# Mutating a minibinder against an ORF6C domain-containing protein

The target was an ORF6C domain-containing protein, possibly a single domain of it. Its site was mostly helical, with many lysines and arginines among hydrophobic and acidic residues.

Target sequence: MTHEVVTIQPNELTQEDILIQVLQTQKELKQNQEVLAGDVDYLKNEQPVNPSICLELENLRKVKVIKALGGKDSQAYKDRSFAGKVFRQAAKDFKEFFRIPRYDLLKKKDEEKAFTYWDSWEPSHNTKMEIKELNKVKPA

Starting binder, 82 residues: SMYVEEIKEVLEDLSEVLAFVELAEHYIGQIKSLARKLGISDERIEEMIRELRDVVKLYNKTGDLREARRLLKEIYEKYVLN

Computed backbone of the complex, before any changes:
């Protein structure tokens, strides 16, 4: 078996070019993966909350409005037309704060803020005065 | 007639309180009264009320407001406009 001196062939220049292409491709793939991950996060956060979250938020509205009316035994609560007005006012305030035409269009990115929103929500000053006046009347 | 417009308004009010069954029943009662004034037969009114209650139940099971509002619109078209 004869040993030949290995000459540098054009393959070495081609092999170096292939290595550069592989490294550049890997860099591009990493950059594309980062962009896709960002786009996926953006799309997820722009999606509406799931329906179970909407029901939880409506239960928070219910608790807050009932408390503001003076509880389930209050005259303001027993006045169904008035109570309905306050429930709808709370829904309107929520929709206006989040700038949505329906509460089920709340974006996932706003979910935590929506839960916190109800902590500080209260009816208007005029509505509070109406509640107070209604609750002065005792059942016979 | 003005009763048709009043029913439409009460259906919108109902759509804002579907998660609160006692209040939803109050608005359903208003729709029943208005439908009677509109001259809808007692048989059709009972059918309409049953369908309205089914929408309330479906909403409280699923949380799907879009579907609930679509069904309320269908009930309005079926019983009030036709």
């Amino acid at each position: 078996m004869t040993h030949e001196v290995v000459t540098i062939q054009p393959n070495e220049l081609t092999q170096e070019d292939i290595l550069i292409q592989v490294l550049q491709t890997q860099k591009e793939l990493k950059q594309n993966q980062e962009v896709l991950a960002g786009d996926v996060d953006y799309l997820k956060n722009e999606q509406p909350v799931n329906p179970s979250i909407c029901l939880e938020l409506e239960n928070l509205r219910k608790v807050k409005v009932i408390k503001a009316l003076g509880g389930k035994d209050s005259q303001a609560y027993k006045d169904r037309s008035f109570a309905g007005k306050v429930f709808r006012q709370a829904a309107k305030d929520f929709k206006e704060f989040f700038r949505i035409p329906r509460y089920d269009l709340l974006k996932k990115k706003d979910e935590e803020k929506a839960f916190t929103y109800w902590d500080s929500w209260e009816p208007s000053h005029n509505t509070k005065m109406e509640i107070k006046e209604l609750n002065k009347v005792k059942p016979a | 007639s003005m009763y048709v417009e009043e029913i439409k308004e009460v259906l919108e009010d109902l759509s804002e309180v579907l998660a609160f069954v006692e209040l939803a029943e109050h608005y359903i009662g208003q729709i029943k009264s208005l439908a009677r004034k509109l001259g809808i037969s007692d048989e059709r009114i009972e059918e309409m009320i049953r369908e309205l209650r089914d929408v309330v139940k479906l909403y409280n099971k699923t949380g799907d407001l879009r579907e609930a509002r679509r069904l309320l619109k269908e009930i309005y078209e079926k019983y009030v406009l036709n």

All structures and effects on binding described here were computed, and none was measured at the bench. Each variant was made from the best design so far, called the current lead, and compared with it.

## The loop after binder helix 1 and the flank near helix 4

A19→R replaced a binder loop alanine that rested against target E58. The prediction was a regression from the current lead, the starting design. The arginine formed a salt bridge with target E58 and reached target L55, but binder Y59 lost its own contact with L55. The long side chain may have cost more in packing than the charge pair returned.

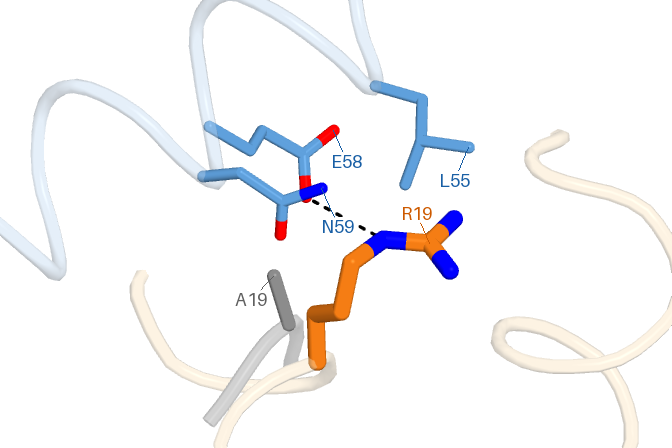
A19→R beside target L55, E58 and N59, with the old side chain gray, the new one orange and target residues blue. Throughout, dashed lines are the polar contacts of just the one model drawn; the description keeps to bonds found in a majority of the models.

L65→P changed a leucine in binder helix 4 that lay against target Y103 and D104. Its computed effect was a reduction in binding. Proline touched target P51, C54 and D104, and binder R69 gained a salt bridge with D104. Losing the Y103 contact, or straining the helix, may have outweighed those gains.

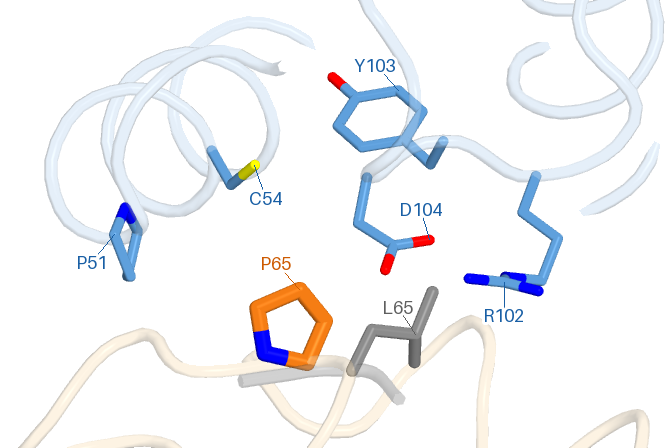
L65→P with target P51, C54, Y103 and D104.

A19→K put lysine in place of the alanine next to target E58. Per the model, it probably impaired recognition severely. The binder could not be placed reliably, so no contacts explained the result, though a long cationic side chain again seemed unsuitable here.

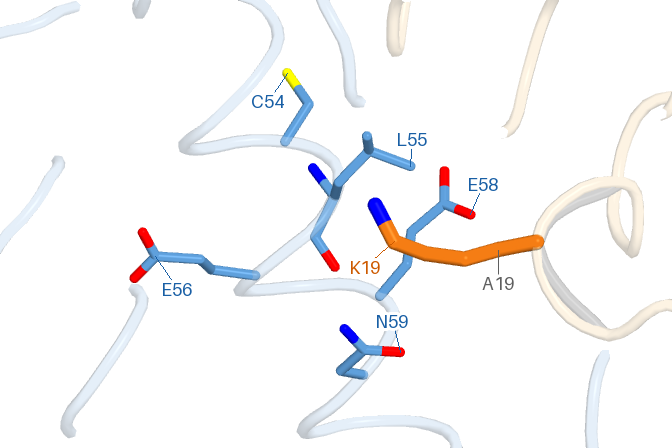
A19→K laid onto the earlier design's pose, near target L55, E58 and N59.

F20→Q removed a binder loop ring that sat against target K62 and F87. Were the binder to take it on, the expected result would be a large loss of binding. No trustworthy arrangement of the complex emerged. Neutral glutamine presumably gave up the aromatic packing with little to offer in exchange.

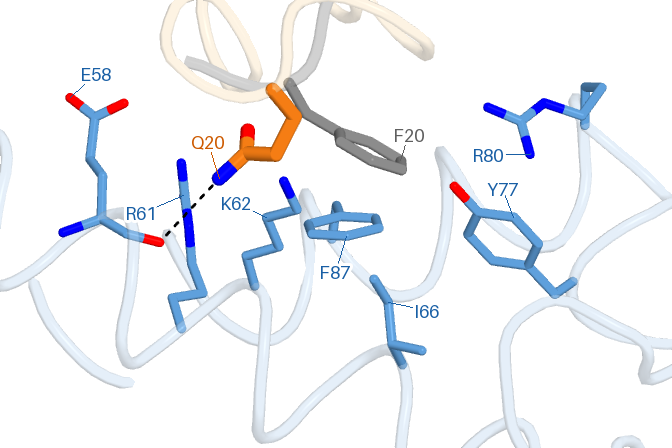
F20→Q among target K62, I66, Y77 and F87.

G63→V added a side chain to a binder loop glycine that grazed target P51 and L55. Following this mutation, the target was predicted to be bound less well than by the current lead. Valine settled against target P51, while binder Y59 lost target L55 and binder Y27 lost its hydrogen bond to target R88. The added bulk may have nudged the binder out of position.

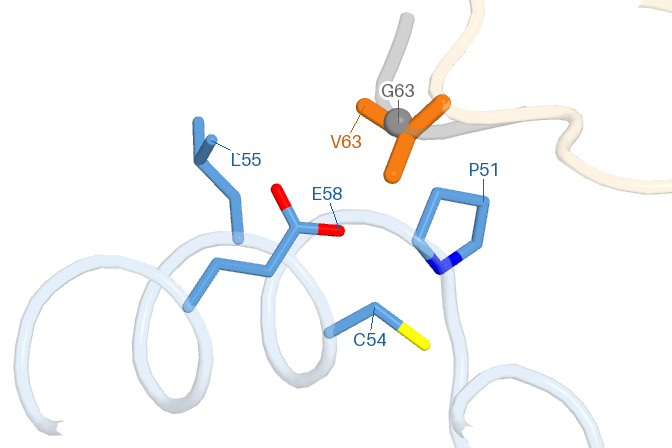
G63→V beside target P51, C54 and L55.

L65→K put a charge where leucine had met target Y103 and D104. Modelled binding went down. Lysine kept the D104 contact and paired with target E58, and binder A19 gained a backbone hydrogen bond to target K62. However, the lysine also sat near the positive target R61 and did not pack against Y103, which plausibly tipped the balance.

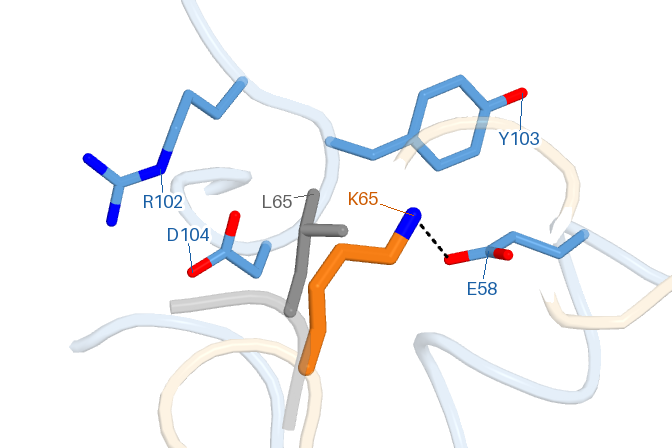
L65→K with target E58, Y103 and D104.

## Binder helices 2 and 4

Y27→F removed the hydroxyl from a tyrosine in binder helix 2 that hydrogen-bonded to target R88. This variant came out as a predicted regression. The remaining ring only brushed target G84, suggesting that the hydroxyl, a good acceptor for arginine, was the useful part.

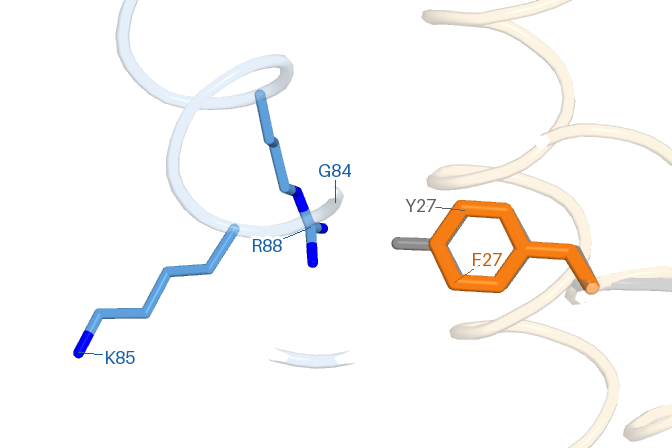
Y27→F near target G84, K85 and R88.

L65→N exchanged the leucine against target Y103 and D104 for a small polar residue. The effect on computed binding was a reduction. Asparagine retained only D104, binder Y59 lost both its packing and its hydrogen bond with target E58, and binder R69 no longer lay against target R102. Leucine may have helped seat this whole flank.

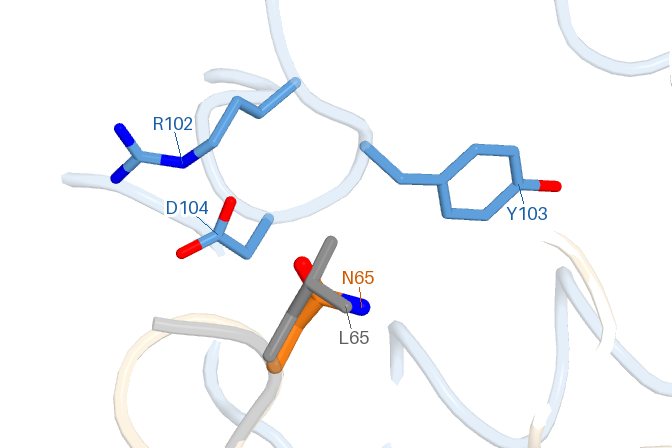
L65→N beside target R102, Y103 and D104.

## The binder loop facing target E58, K62 and F87

F20→D, still on the starting design, put an acid in place of the ring against target K62 and F87. According to the model, recognition probably stayed about the same, and the mutation was not kept. Aspartate formed a salt bridge with target K62, and the binder adopted a different pose. That charge pair, unavailable to glutamine, may have made up for the missing ring.

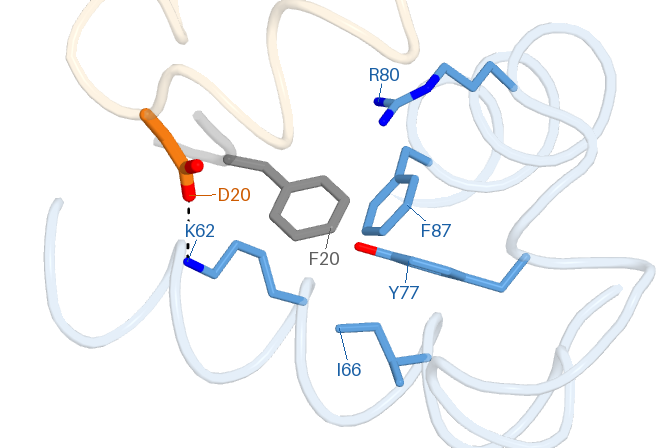
F20→D with target K62, Y77, R80 and F87.

A19→V gave the alanine beside target E58 a compact, branched replacement. With this change, the binder would be expected to bind better, and the variant became the current lead. Valine touched target L55, E58, N59 and F87. Binder V17, E22 and L23 gained contacts with target R88, R80 and A83, respectively, although binder E16 lost its backbone hydrogen bond to target R61. A little hydrophobic bulk apparently filled space that long, charged side chains did not suit.

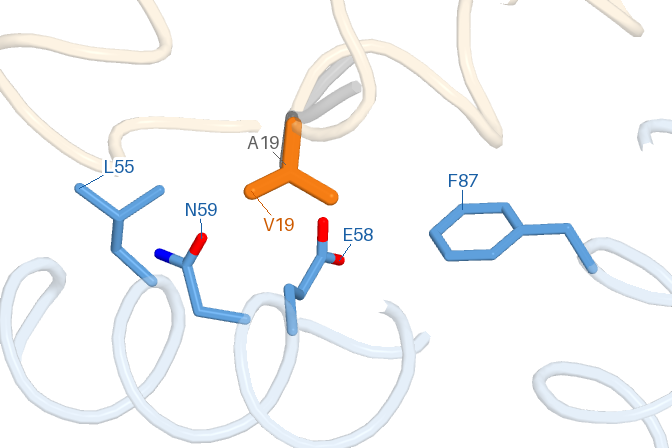
A19→V among target L55, E58, N59 and F87.

F20→D was then made alongside V19, in a lead where the ring contacted target K62, I66, Y77 and F87. Afterward, the target was predicted to be bound far better, and A19→V/F20→D became the current lead. Aspartate lay against target K62, Y77 and F87 and hydrogen-bonded to Y77. Binder E22 gained a salt bridge with target R80, and binder E16 recovered its bond to target R61. Meanwhile, binder V17 lost target R88, and binder V19 lost target L55 and F87. A short acid plausibly suited these basic surroundings. Since the same mutation had been neutral beside alanine, its benefit appeared to depend on V19.

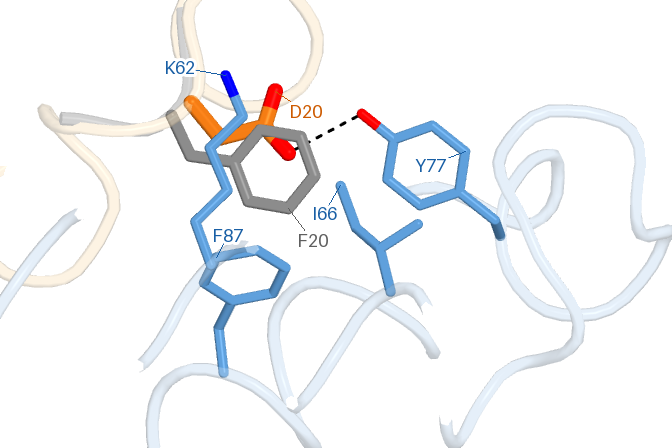
F20→D with target K62, I66, Y77 and F87.

## Binder helices 3, 4 and 1

R50→S shortened an arginine in binder helix 3 that had no consistent contact with the target. Predicted binding stayed about level, and the lead was unchanged. Serine found no steady partner either, as expected for a position outside the interface.

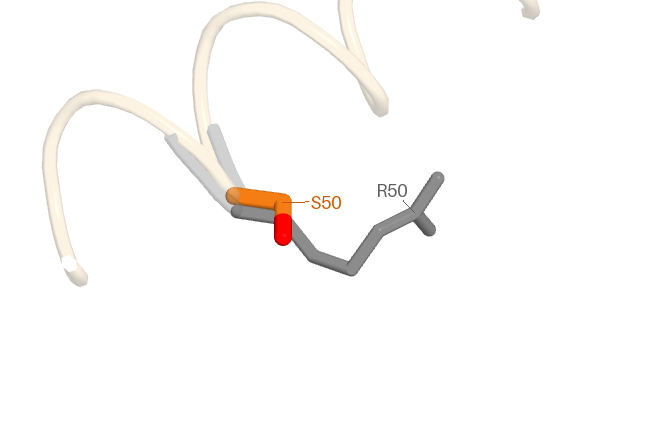
R50→S, with no target residue near enough to draw.

R66→K altered an arginine in binder helix 4 that only skimmed target R102 and D104. The prediction showed essentially no change, and R66 stayed. Lysine kept the charge and the same glancing contacts, which probably explained the tolerance, although binder Y59 lost its hydrogen bond to target E58.

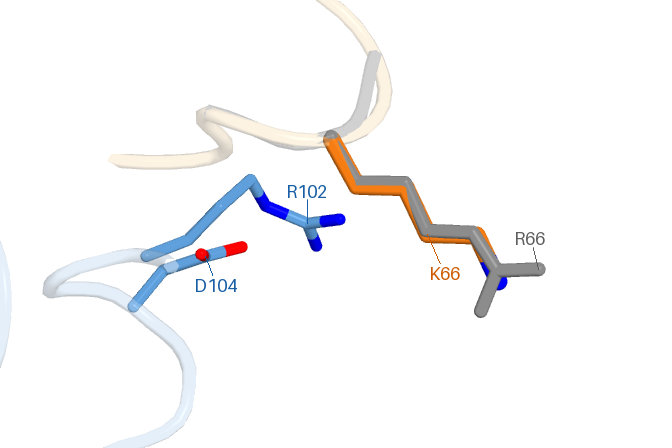
R66→K near target R102 and D104.

E16→Y replaced a glutamate in binder helix 1 that formed a salt bridge with target K95, leaned on R88 and made a backbone hydrogen bond to R61. Its modelled effect was roughly neutral, so it was not carried forward. Tyrosine kept the R61 and R88 contacts, hydrogen-bonded to K95 and reached target A91 and Y103. These gains may have been offset by the lost salt bridge and by changes at target R88, which lost packing from binder D13 and the hydrogen bond from binder Y27.

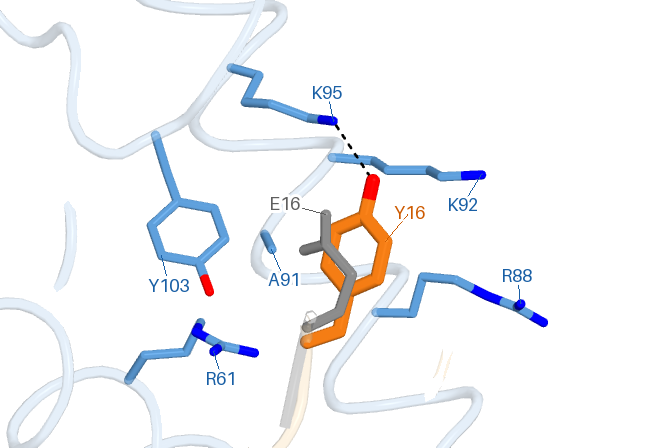
E16→Y among target R61, R88, A91, K95 and Y103.

L65→H changed a leucine that, in this lead, packed only against target D104. The model suggested that recognition was left about intact, and the lead stood. Histidine made only faint contact with D104. With target Y103 no longer engaged, there may have been less to lose here than in the starting design.

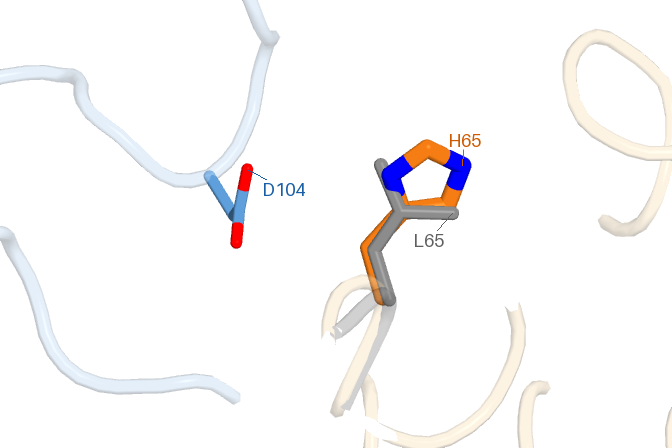
L65→H beside target D104.

## The binder loop and its neighbouring helices

V19→R replaced the valine resting on target E58 and N59. Adopting it would bring a large loss of predicted binding. Arginine touched target L55 and E58 and hydrogen-bonded to the L55 backbone, but binder D20 lost its packing against target Y77. A long cation here seemed once more to disturb other contacts while making its own.

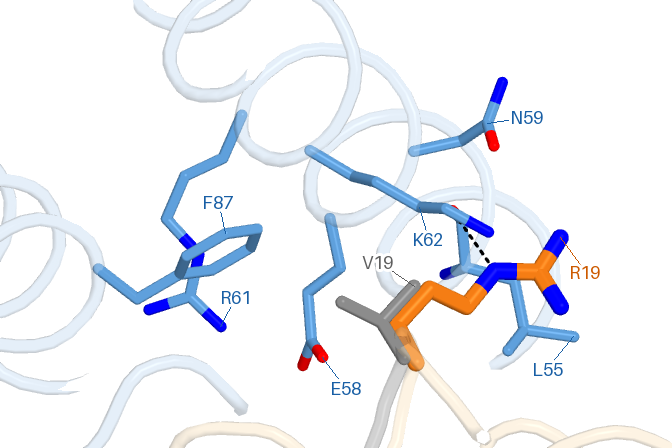
V19→R with target L55, E58, N59 and K62.

H26→L removed a histidine in binder helix 2 that lay along target R80 and hydrogen-bonded to target S81. After this mutation, the target was expected to be bound far less well. Leucine contacted target R80 and F87, with the binder docked differently. The S81 bond, which a leucine side chain cannot make, may have helped fix the orientation.

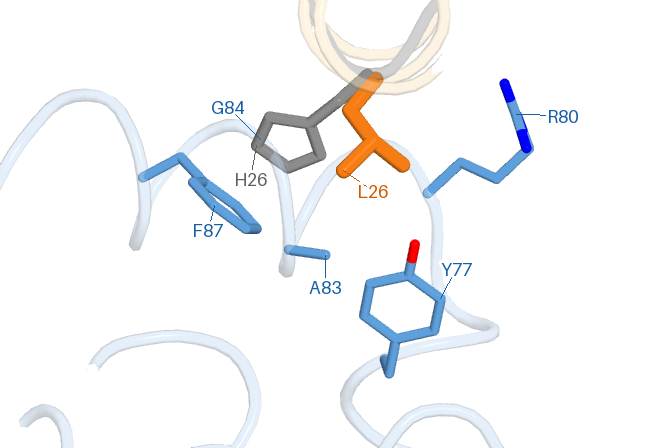
H26→L near target R80, G84 and F87, with the old binder laid onto the new pose.

E16→R reversed the charge of the glutamate contacting target R61, R88 and K95. Computed binding fell sharply against the current lead. There was no dependable placement from which to read contacts, but repulsion from those basic residues was a likely cause, given that neutral tyrosine had been tolerated.

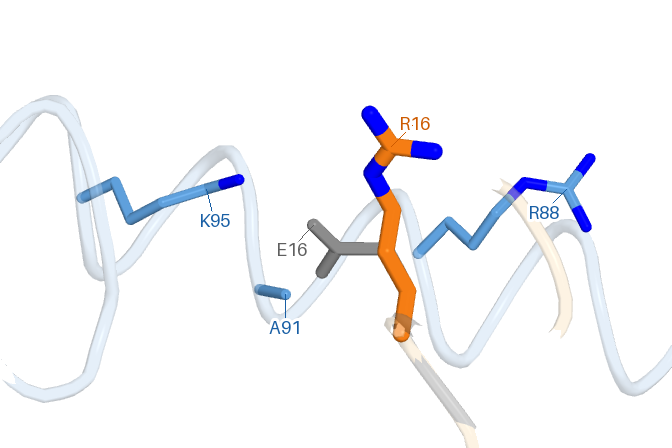
E16→R laid onto the earlier design's pose, near target R88, A91 and K95.

## The whole interface

The best design was A19→V/F20→D. It had a confidently modelled interface and was predicted to bind far better than the start.

Final sequence: SMYVEEIKEVLEDLSEVLVDVELAEHYIGQIKSLARKLGISDERIEEMIRELRDVVKLYNKTGDLREARRLLKEIYEKYVLN

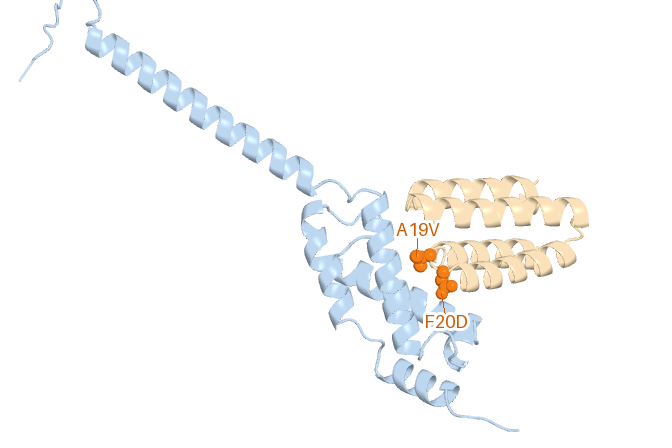
The final complex, with the target pale blue, the binder pale orange and the changed side chains, V19 and D20, as orange spheres.

The predictions favored a compact hydrophobic residue at binder position 19, against target E58 and N59, together with aspartate at 20, against target K62, Y77 and F87. Around them, binder V17 and L23 covered target F87, while binder D13, E16 and E22 paired with target R88, K95 and R80, respectively. Of these surrounding residues, only E16 was mutated, and it tolerated tyrosine.

Hydrogen-bonding side chains were preferred at binder 26 and 27, reaching target S81 and R88. On the flank, binder Y59 met target L55 and E58, and nothing tried at binder 65 surpassed leucine. Binder positions 50 and 66 accepted the mutations made there.

The predictions disfavored long cations at binder 19, arginine at 16, glutamine at 20, leucine at 26, phenylalanine at 27, valine at 63, and proline, lysine or asparagine at 65. A new salt bridge did not by itself ensure better predicted binding, and a mutation that was neutral in one design proved valuable once its neighbour had changed.